# Shaping a nanobody against a response regulator domain

Our target comes from a response regulatory domain-containing protein of Sulfobacillus thermosulfidooxidans. The site spans two helical stretches and nearby loops, mixing greasy side chains with charged ones.

Target sequence: MAIPGLVLIAEPQLMLHDLWASQLNALGLAWELVDPVKTLTNSQISEAQWLLLDASFGLEQVPAWLRAYPSLHVIVMSWDKEIQDFLPSHDRLSFLNKSSLKNRAALTQIFSHTTTSSL

Starting nanobody, numbered sequentially along its chain: EVQLVESGGGLVQAGGFLRLSCELRGSTFDRYYDAWFRQAPGKEREFVAGMGSDGSTAEFVKGRFTISRDNAKSTVYLQMSSLKPEDTAIYFCARLAYYYSGGKYYYEIYWGRGTQVTVSS

Computed backbone of the complex, before any changes:
């Protein structure tokens, strides 16, 4: 089984940063917290396998990222299920309802599924 | 107050063309993602096309529909070509608007009321 690559995390709620770190550490994933609006660089994106993107940072660049970085998987997350409706169909784009972020099994599935498809 | 007003729907023969318009009144956001959706009777609403404030686009309907924007008119368009009866639906525009305030990132979703497109065989 391939070891997953770097996860970039765009999470606006500071109180959730430790929870994300705990969940990803338990899954054996390397991670960095980023601000995709202000500080994220093309170098950082090019080194990542995953972008975990809270919708509040904006969705407009997602199609361009998927085109420019063919190994990148984007997981759009929100507390609001309605955000899922704004996502086009793409095999490297998925949605995570943030109500599930404490559910280790759900997170394992989302990262394992996309890792398997990248092979 | 933000208001999205769709127009340009109607009855059209299969193989025909329509251009839908969505005027975005009262929207002053610098960053946003505009999108067209459709909903046929008995079906869930589905994404058709989107365009970010940076000009990036995403399209779902296999090259038959094109999204565009005229910033001077505050209007987003959906150019529909080679229409088929299965394209019959209510078409909605929406704006997902982003802003930064008080050190936090926010968004709001604004929906139009929809315009009917009917494609006859």
């Amino acid at each position: 089984m391939a070891i997953p690559g770097l996860v970039l995390i765009a999470e606006p709620q500071l109180m959730l940063h430790d929870l994300w770190a705990s969940q990803l550490n338990a899954l054996g994933l390397a991670w960095e917290l980023v601000d995709p609006v202000k500080t994220l660089t093309n170098s950082q994106i090019s080194e990542a396998q995953w972008l975990l993107l809270d919708a509040s940072f904006g969705l407009e660049q997602v199609p361009a990222w998927l085109r420019a970085y063919p190994s990148l998987h984007v997981i759009v997350m929100s507390w609001d299920k309605e955000i899922q409706d704004f996502l086009p169909s793409h095999d490297r784009l998925s949605f995570l309802n943030k109500s599930s972020l404490k559910n280790r099994a759900a997170l394992t599935q989302i990262f394992s599924h996309t890792t398997t498809s990248s092979l | 107050e933000v208001q999205l007003v769709e127009s340009g729907g109607g009855l059209v023969q299969a193989g025909g063309f329509l251009r839908l318009s969505c005027e975005l009144r009262g929207s002053t956001f610098d960053r946003y993602y505009d999108a067209w959706f459709r909903q046929a009777p008995g079906k869930e609403r589905e994404f058709v096309a989107g365009m970010g404030s940076d000009g990036s686009t995403a399209e779902f309907v296999k090259g038959r529909f094109t999204i565009s924007r005229d910033n001077a008119k505050s209007t987003v368009y959906l150019q529909m070509s080679s229409l088929k009866p299965e394209d019959t639906a209510i078409y909605f525009c929406a704006r997902l608007a982003y802003y930064y305030s008080g050190g936090k990132y926010y968004y709001e979703i604004y929906w139009g009321r929809g315009t009917q497109v009917t494609v006859s065989s």

Every structure and binding change here is a computer's prediction, with nothing measured. At the start, the nanobody's framework and CDR3 surround target Phe86, while CDR1 meets target Glu60. We compare each variant with the best design so far, the incumbent.

## S56Y

S56Y, in CDR2, is predicted to strengthen binding. The serine hydrogen-bonds to the backbone of target Glu60; tyrosine instead lies against target Pro63 and Pro88 and bonds to the Ser89 backbone. Aromatic rings suit prolines, which probably helps. Binder Asp54 also gains a salt bridge to target Arg67, while binder Arg45 loses one to Asp85. We keep the swap.

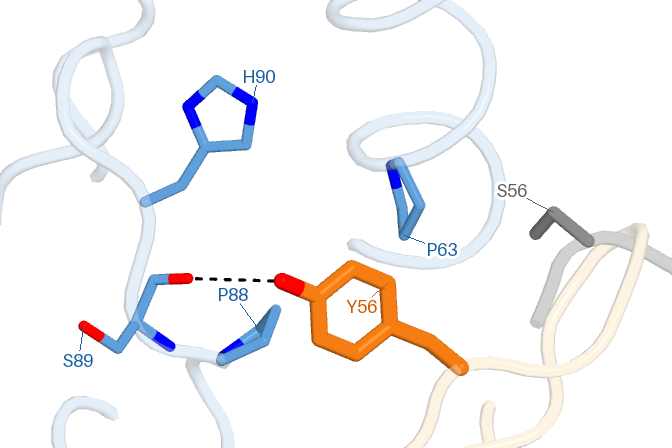
S56Y near target Pro63, Pro88, Ser89 and His90, with the old binder overlaid on the new pose: old side chain gray, new orange, target blue. Dashes in these pictures mark polar contacts in a single prediction; the text counts only contacts that most of the models share.

## Y33R

With Y33R, in CDR1, predicted affinity is much lower. The tyrosine touches target Leu59, Glu60 and Phe86 and hydrogen-bonds to the Phe86 backbone. The arginine variant has no reliable pose, so we can only infer that a flexible cation replaces that ring poorly. Tyrosine stays.

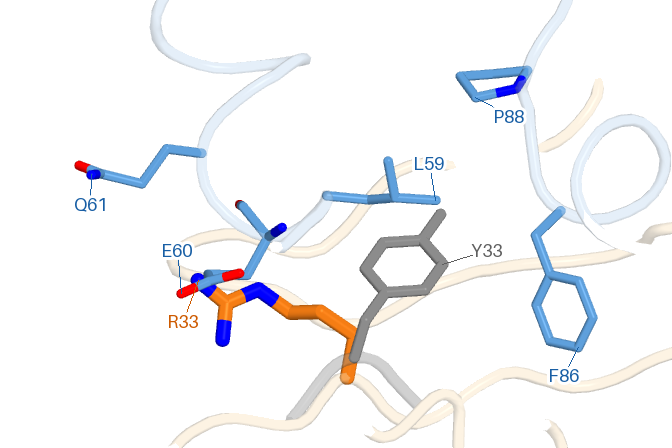
Y33R overlaid on the earlier pose, near target Leu59, Glu60 and Phe86.

## G52F

G52F, in CDR2, underperforms in silico. Glycine only grazes target Glu60, whereas phenylalanine reaches Leu59, Glu60 and Pro63. But binder Phe47 loses target Pro88, and binder Leu96 loses Leu59. The added bulk seems to disturb its neighbours, and we drop it.

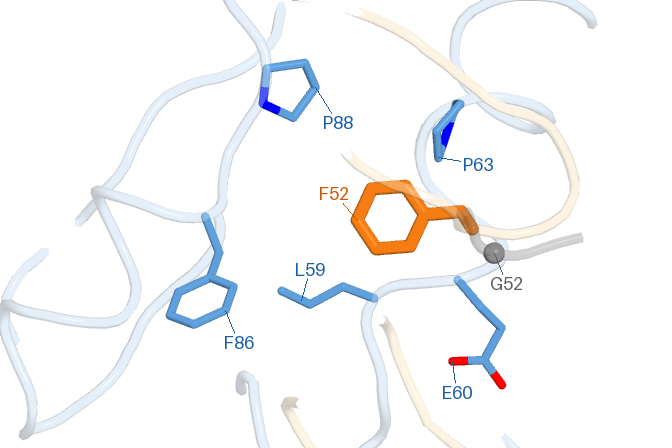
G52F beside target Leu59, Glu60 and Pro63.

## Y98F and Y106L

For Y98F with Y106L, both in CDR3, the predicted effect is positive. Binder Tyr98 touches target Gly58 and bonds to the Leu59 backbone; without the hydroxyl, the ring settles against target Ser56, Leu59 and Glu60. Binder position 106 skims the target either way, and binder Tyr100 lets go of target Lys38. Better ring packing is plausible, though neither swap is isolated. Both join the incumbent.

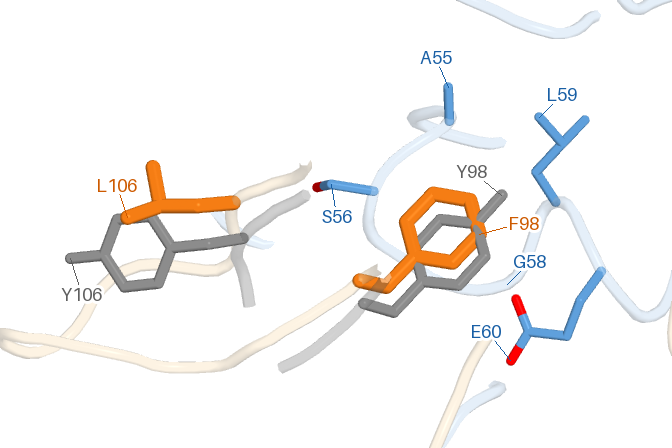
Y98F and Y106L near target Ser56, Gly58, Leu59 and Glu60.

## K104R

K104R leaves predicted affinity essentially unchanged. Neither side chain at this CDR3 position makes lasting contact with the target, and the charge is the same. Lysine remains.

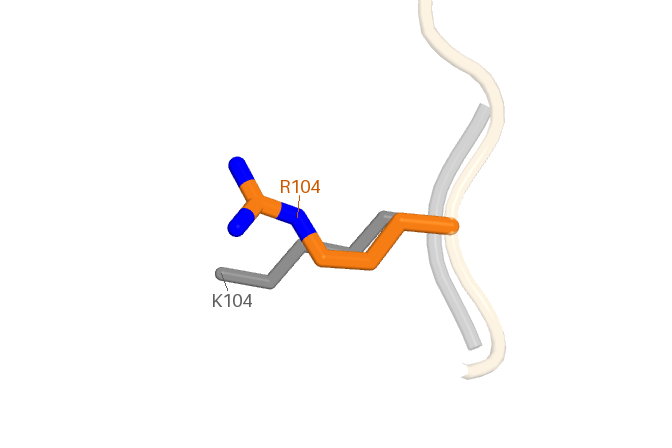
K104R, with no target residue close enough to draw.

## F98Y and L106D

Pairing F98Y with L106D is predicted to weaken binding. Binder Tyr98 recovers its hydrogen bond to target Leu59 but gives up phenylalanine's packing, while binder Asp106 only brushes target Ser56. This fits a preference for phenylalanine, although the new negative charge could also matter. The incumbent stands.

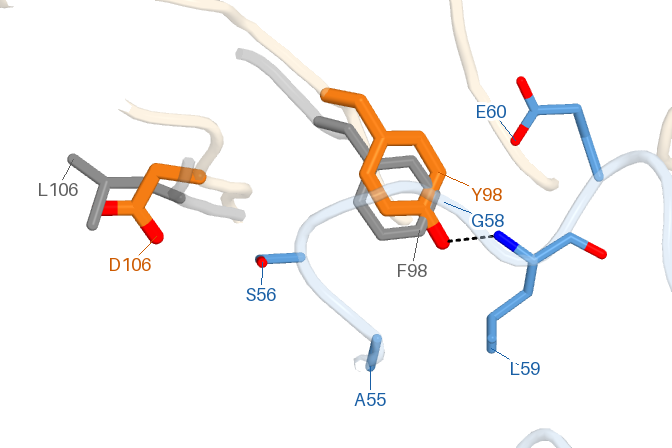
F98Y and L106D near target Ser56, Gly58, Leu59 and Glu60.

## F98V and Y105P

F98V with Y105P underperforms badly in silico. The short valine retains target Ser56 but misses Leu59 and Glu60. Further along CDR3, binder Tyr105 covers target Pro12, Val37 and Phe57; proline loses Val37, though it gains a backbone bond to target Ser56. Losing either aromatic ring could be costly, and we keep neither swap.

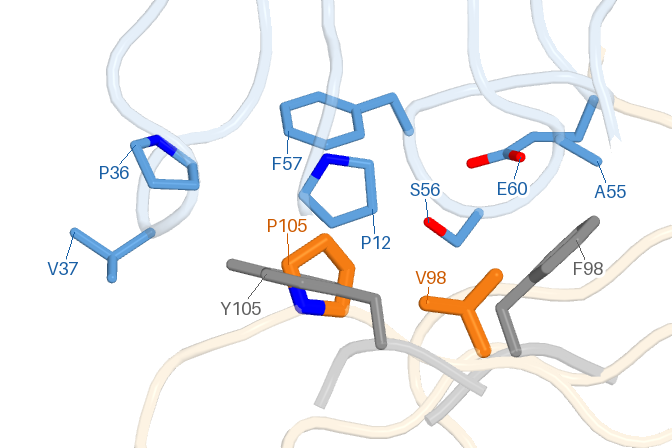
F98V and Y105P near target Pro12, Val37, Ser56, Phe57 and Glu60.

## Y56F and Y105R

Predicted affinity is far lower for Y56F with Y105R. Binder Phe56 still meets target Pro63 and Pro88 but cannot bond to Ser89. Binder Arg105 loses target Val37 and brings charge to a greasy patch. This variant alone cannot apportion the blame, and we set it aside.

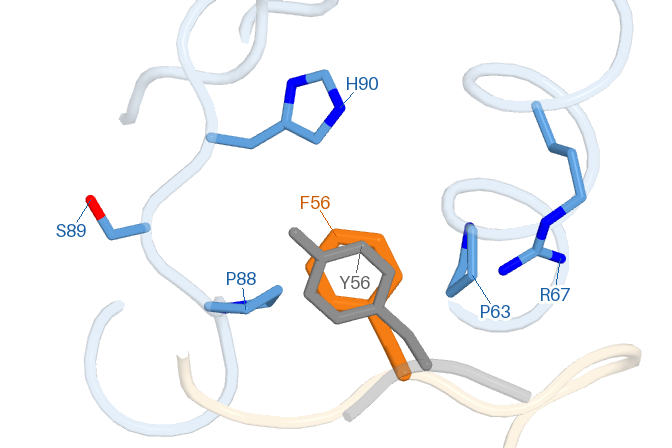
Y56F beside target Pro63, Pro88 and Ser89.

## G52R

G52R has a strongly negative predicted effect. Unlike glycine, arginine presses on target Glu60 and bonds to its backbone, but binder Arg31 and Tyr33 lose their packing there. As with phenylalanine, a large side chain appears to crowd existing contacts. Glycine stays.

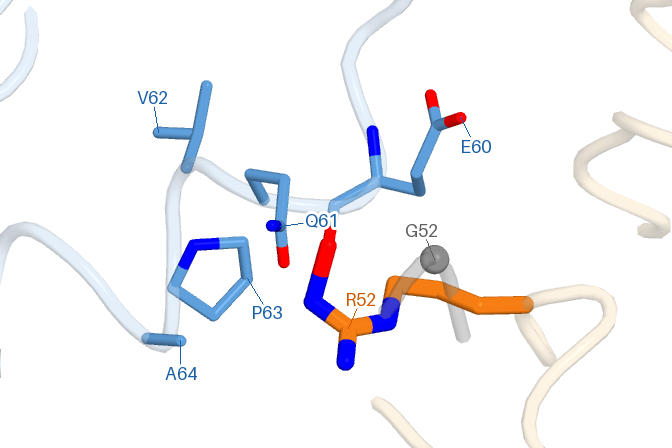
G52R beside target Glu60, Gln61 and Pro63.

## G55L

The predicted effect of G55L, in CDR2, is neutral. Glycine's backbone bond to target Arg67 disappears, leucine hardly reaches Pro63, and binder Tyr56 picks up target Leu66. These changes may cancel, and the incumbent holds.

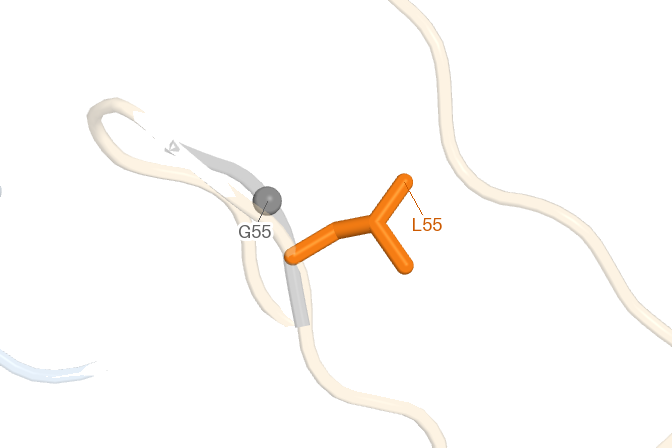
G55L, with no target residue within drawing range.

## R31S

R31S, in CDR1, is predicted to weaken binding sharply. The arginine forms a salt bridge with target Glu60, lies against Val37 and bonds to the target Ser56 backbone. Serine, short and uncharged, merely grazes Glu60. Reach and charge probably both count, so arginine remains.

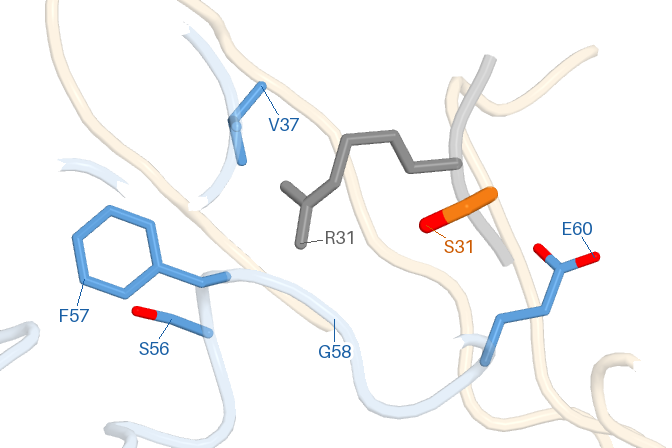
R31S near target Val37, Ser56 and Glu60.

## Y105R

On its own, Y105R gives much lower predicted affinity. Where tyrosine covers target Pro12, Val37 and Phe57, arginine finds no stable partner, and the whole pose shifts. This swap could therefore account for the earlier drop alongside Y56F. We discard it.

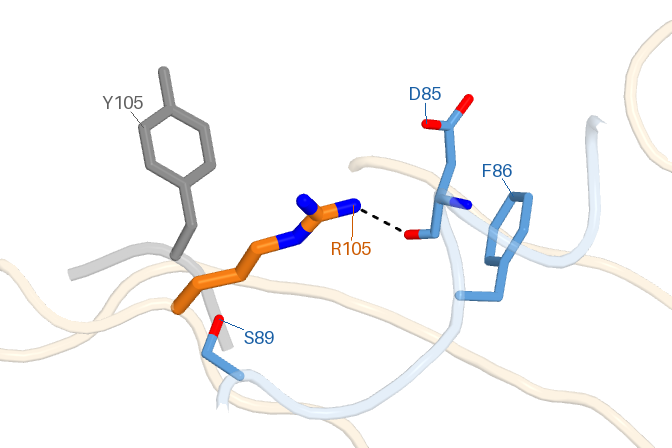
Y105R, with the old binder overlaid on the new pose, near target Asp85, Phe86 and Ser89.

## Y56F and Y99F

Y56F with Y99F outperforms the incumbent in silico. Binder Phe56 gives up the bond to target Ser89, keeps Pro63 and Pro88, and adds Val62, Leu66 and Leu93. Shedding the hydroxyl may let the ring nestle into this hydrophobic cluster. Binder position 99, in CDR3, has no persistent target contact either way, but we cannot exclude a contribution. Both swaps carry forward.

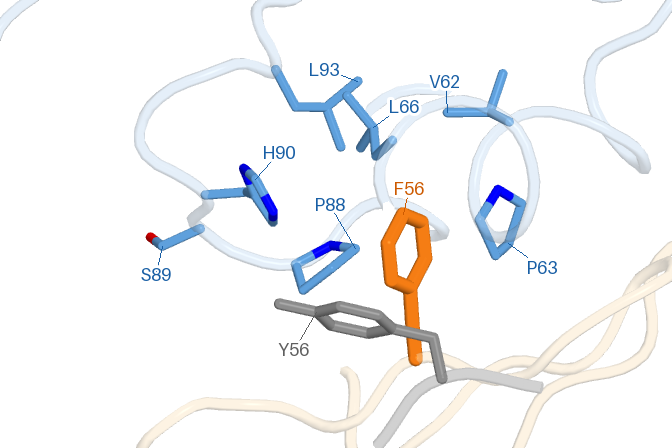
Y56F among target Val62, Pro63, Leu66, Pro88 and Leu93.

## R31K and Y105W

For R31K with Y105W, the predicted effect is heavily negative. Lysine retains the charge and bonds to the target Phe57 backbone, yet loses the Glu60 salt bridge. Tryptophan touches only target Ser56, leaving Pro12, Val37 and Phe57. Similar chemistry apparently does not ensure a similar fit, though either swap could be responsible. The incumbent stays.

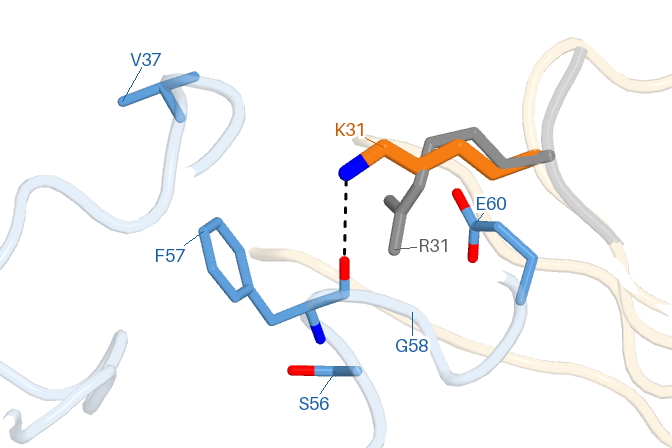
R31K near target Val37, Phe57 and Glu60.

## G52T and Y105Q

Together, G52T and Y105Q are predicted to weaken binding greatly. Threonine leans on target Glu60, while binder Tyr33 and Ser53 lose contacts there. Glutamine bonds to the target Pro36 backbone but abandons Pro12 and Val37. Crowding and lost hydrophobic cover may both contribute; neither swap is kept.

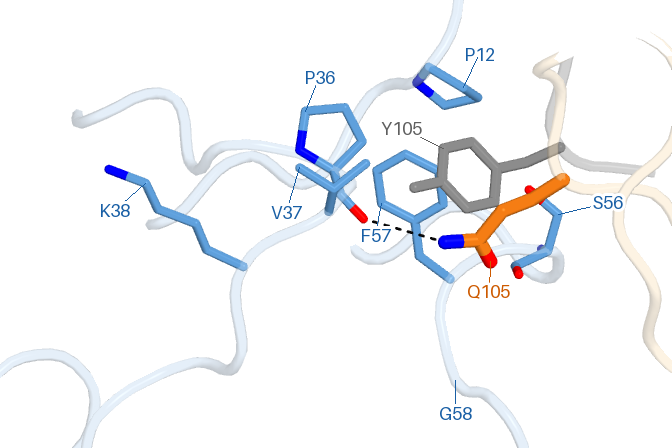
Y105Q near target Pro12, Pro36, Val37 and Phe57.

## R31K and Y105A

R31K with Y105A underperforms by a wide margin in silico. Lysine touches target Glu60 but again forms no salt bridge, and alanine is too small to cover the target's Pro12, Val37 and Phe57. We cannot separate these losses, and the incumbent remains.

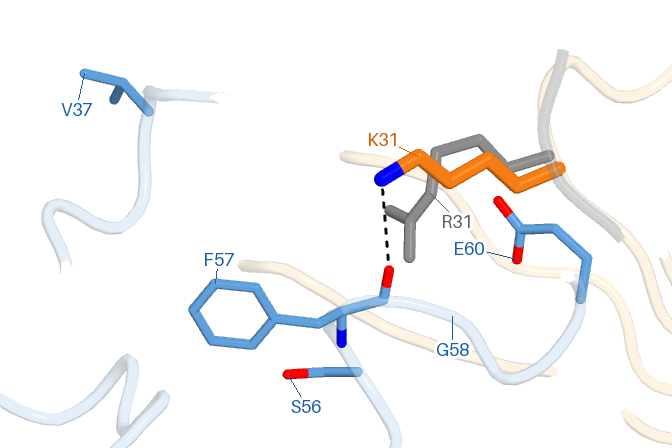
R31K beside target Ser56, Phe57 and Glu60.

## What this target wants

The best design carries S56F, Y98F, Y99F and Y106L. Its predicted affinity is far higher than the start's, and its modelled interface is confident.

Final sequence: EVQLVESGGGLVQAGGFLRLSCELRGSTFDRYYDAWFRQAPGKEREFVAGMGSDGFTAEFVKGRFTISRDNAKSTVYLQMSSLKPEDTAIYFCARLAFFYSGGKYLYEIYWGRGTQVTVSS

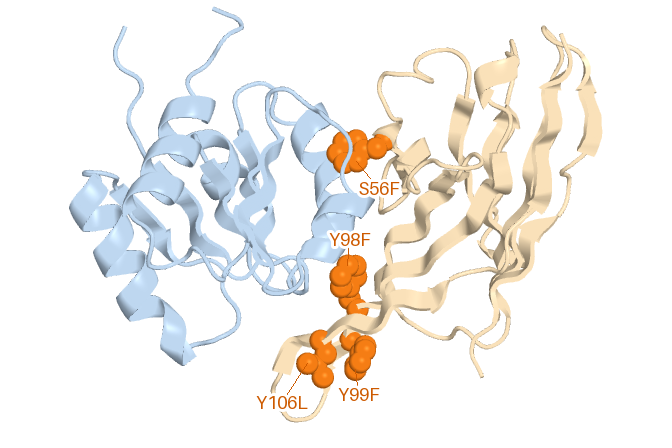
The final complex, target pale blue and binder pale orange, with side chains that differ from the start as orange spheres.

The predictions favor well-fitted aromatic rings on the target's greasy patches: binder Phe56 against the cluster around Pro63 and Pro88, binder Phe98 beside Leu59, and binder Tyr105 over Pro12, Val37 and Phe57. Both phenylalanines arrive with partner swaps, so their individual credit is inferred.

They also favor binder Arg31 for its salt bridge to target Glu60, and binder Tyr33 spanning Glu60 and Phe86. Binder Ala35, Phe37, Phe47, Ala94, Leu96, Ile109 and Trp111 enclose target Phe86, although no swap tests them.

In the binder, the predictions argue against bulk at 52, arginine at 33 or 105, and serine at 31. Every variant that replaces Tyr105 fares much worse, and the swaps at 55 and 104 offer no gain. Above all, they favor new contacts that leave the ones around target Glu60 intact.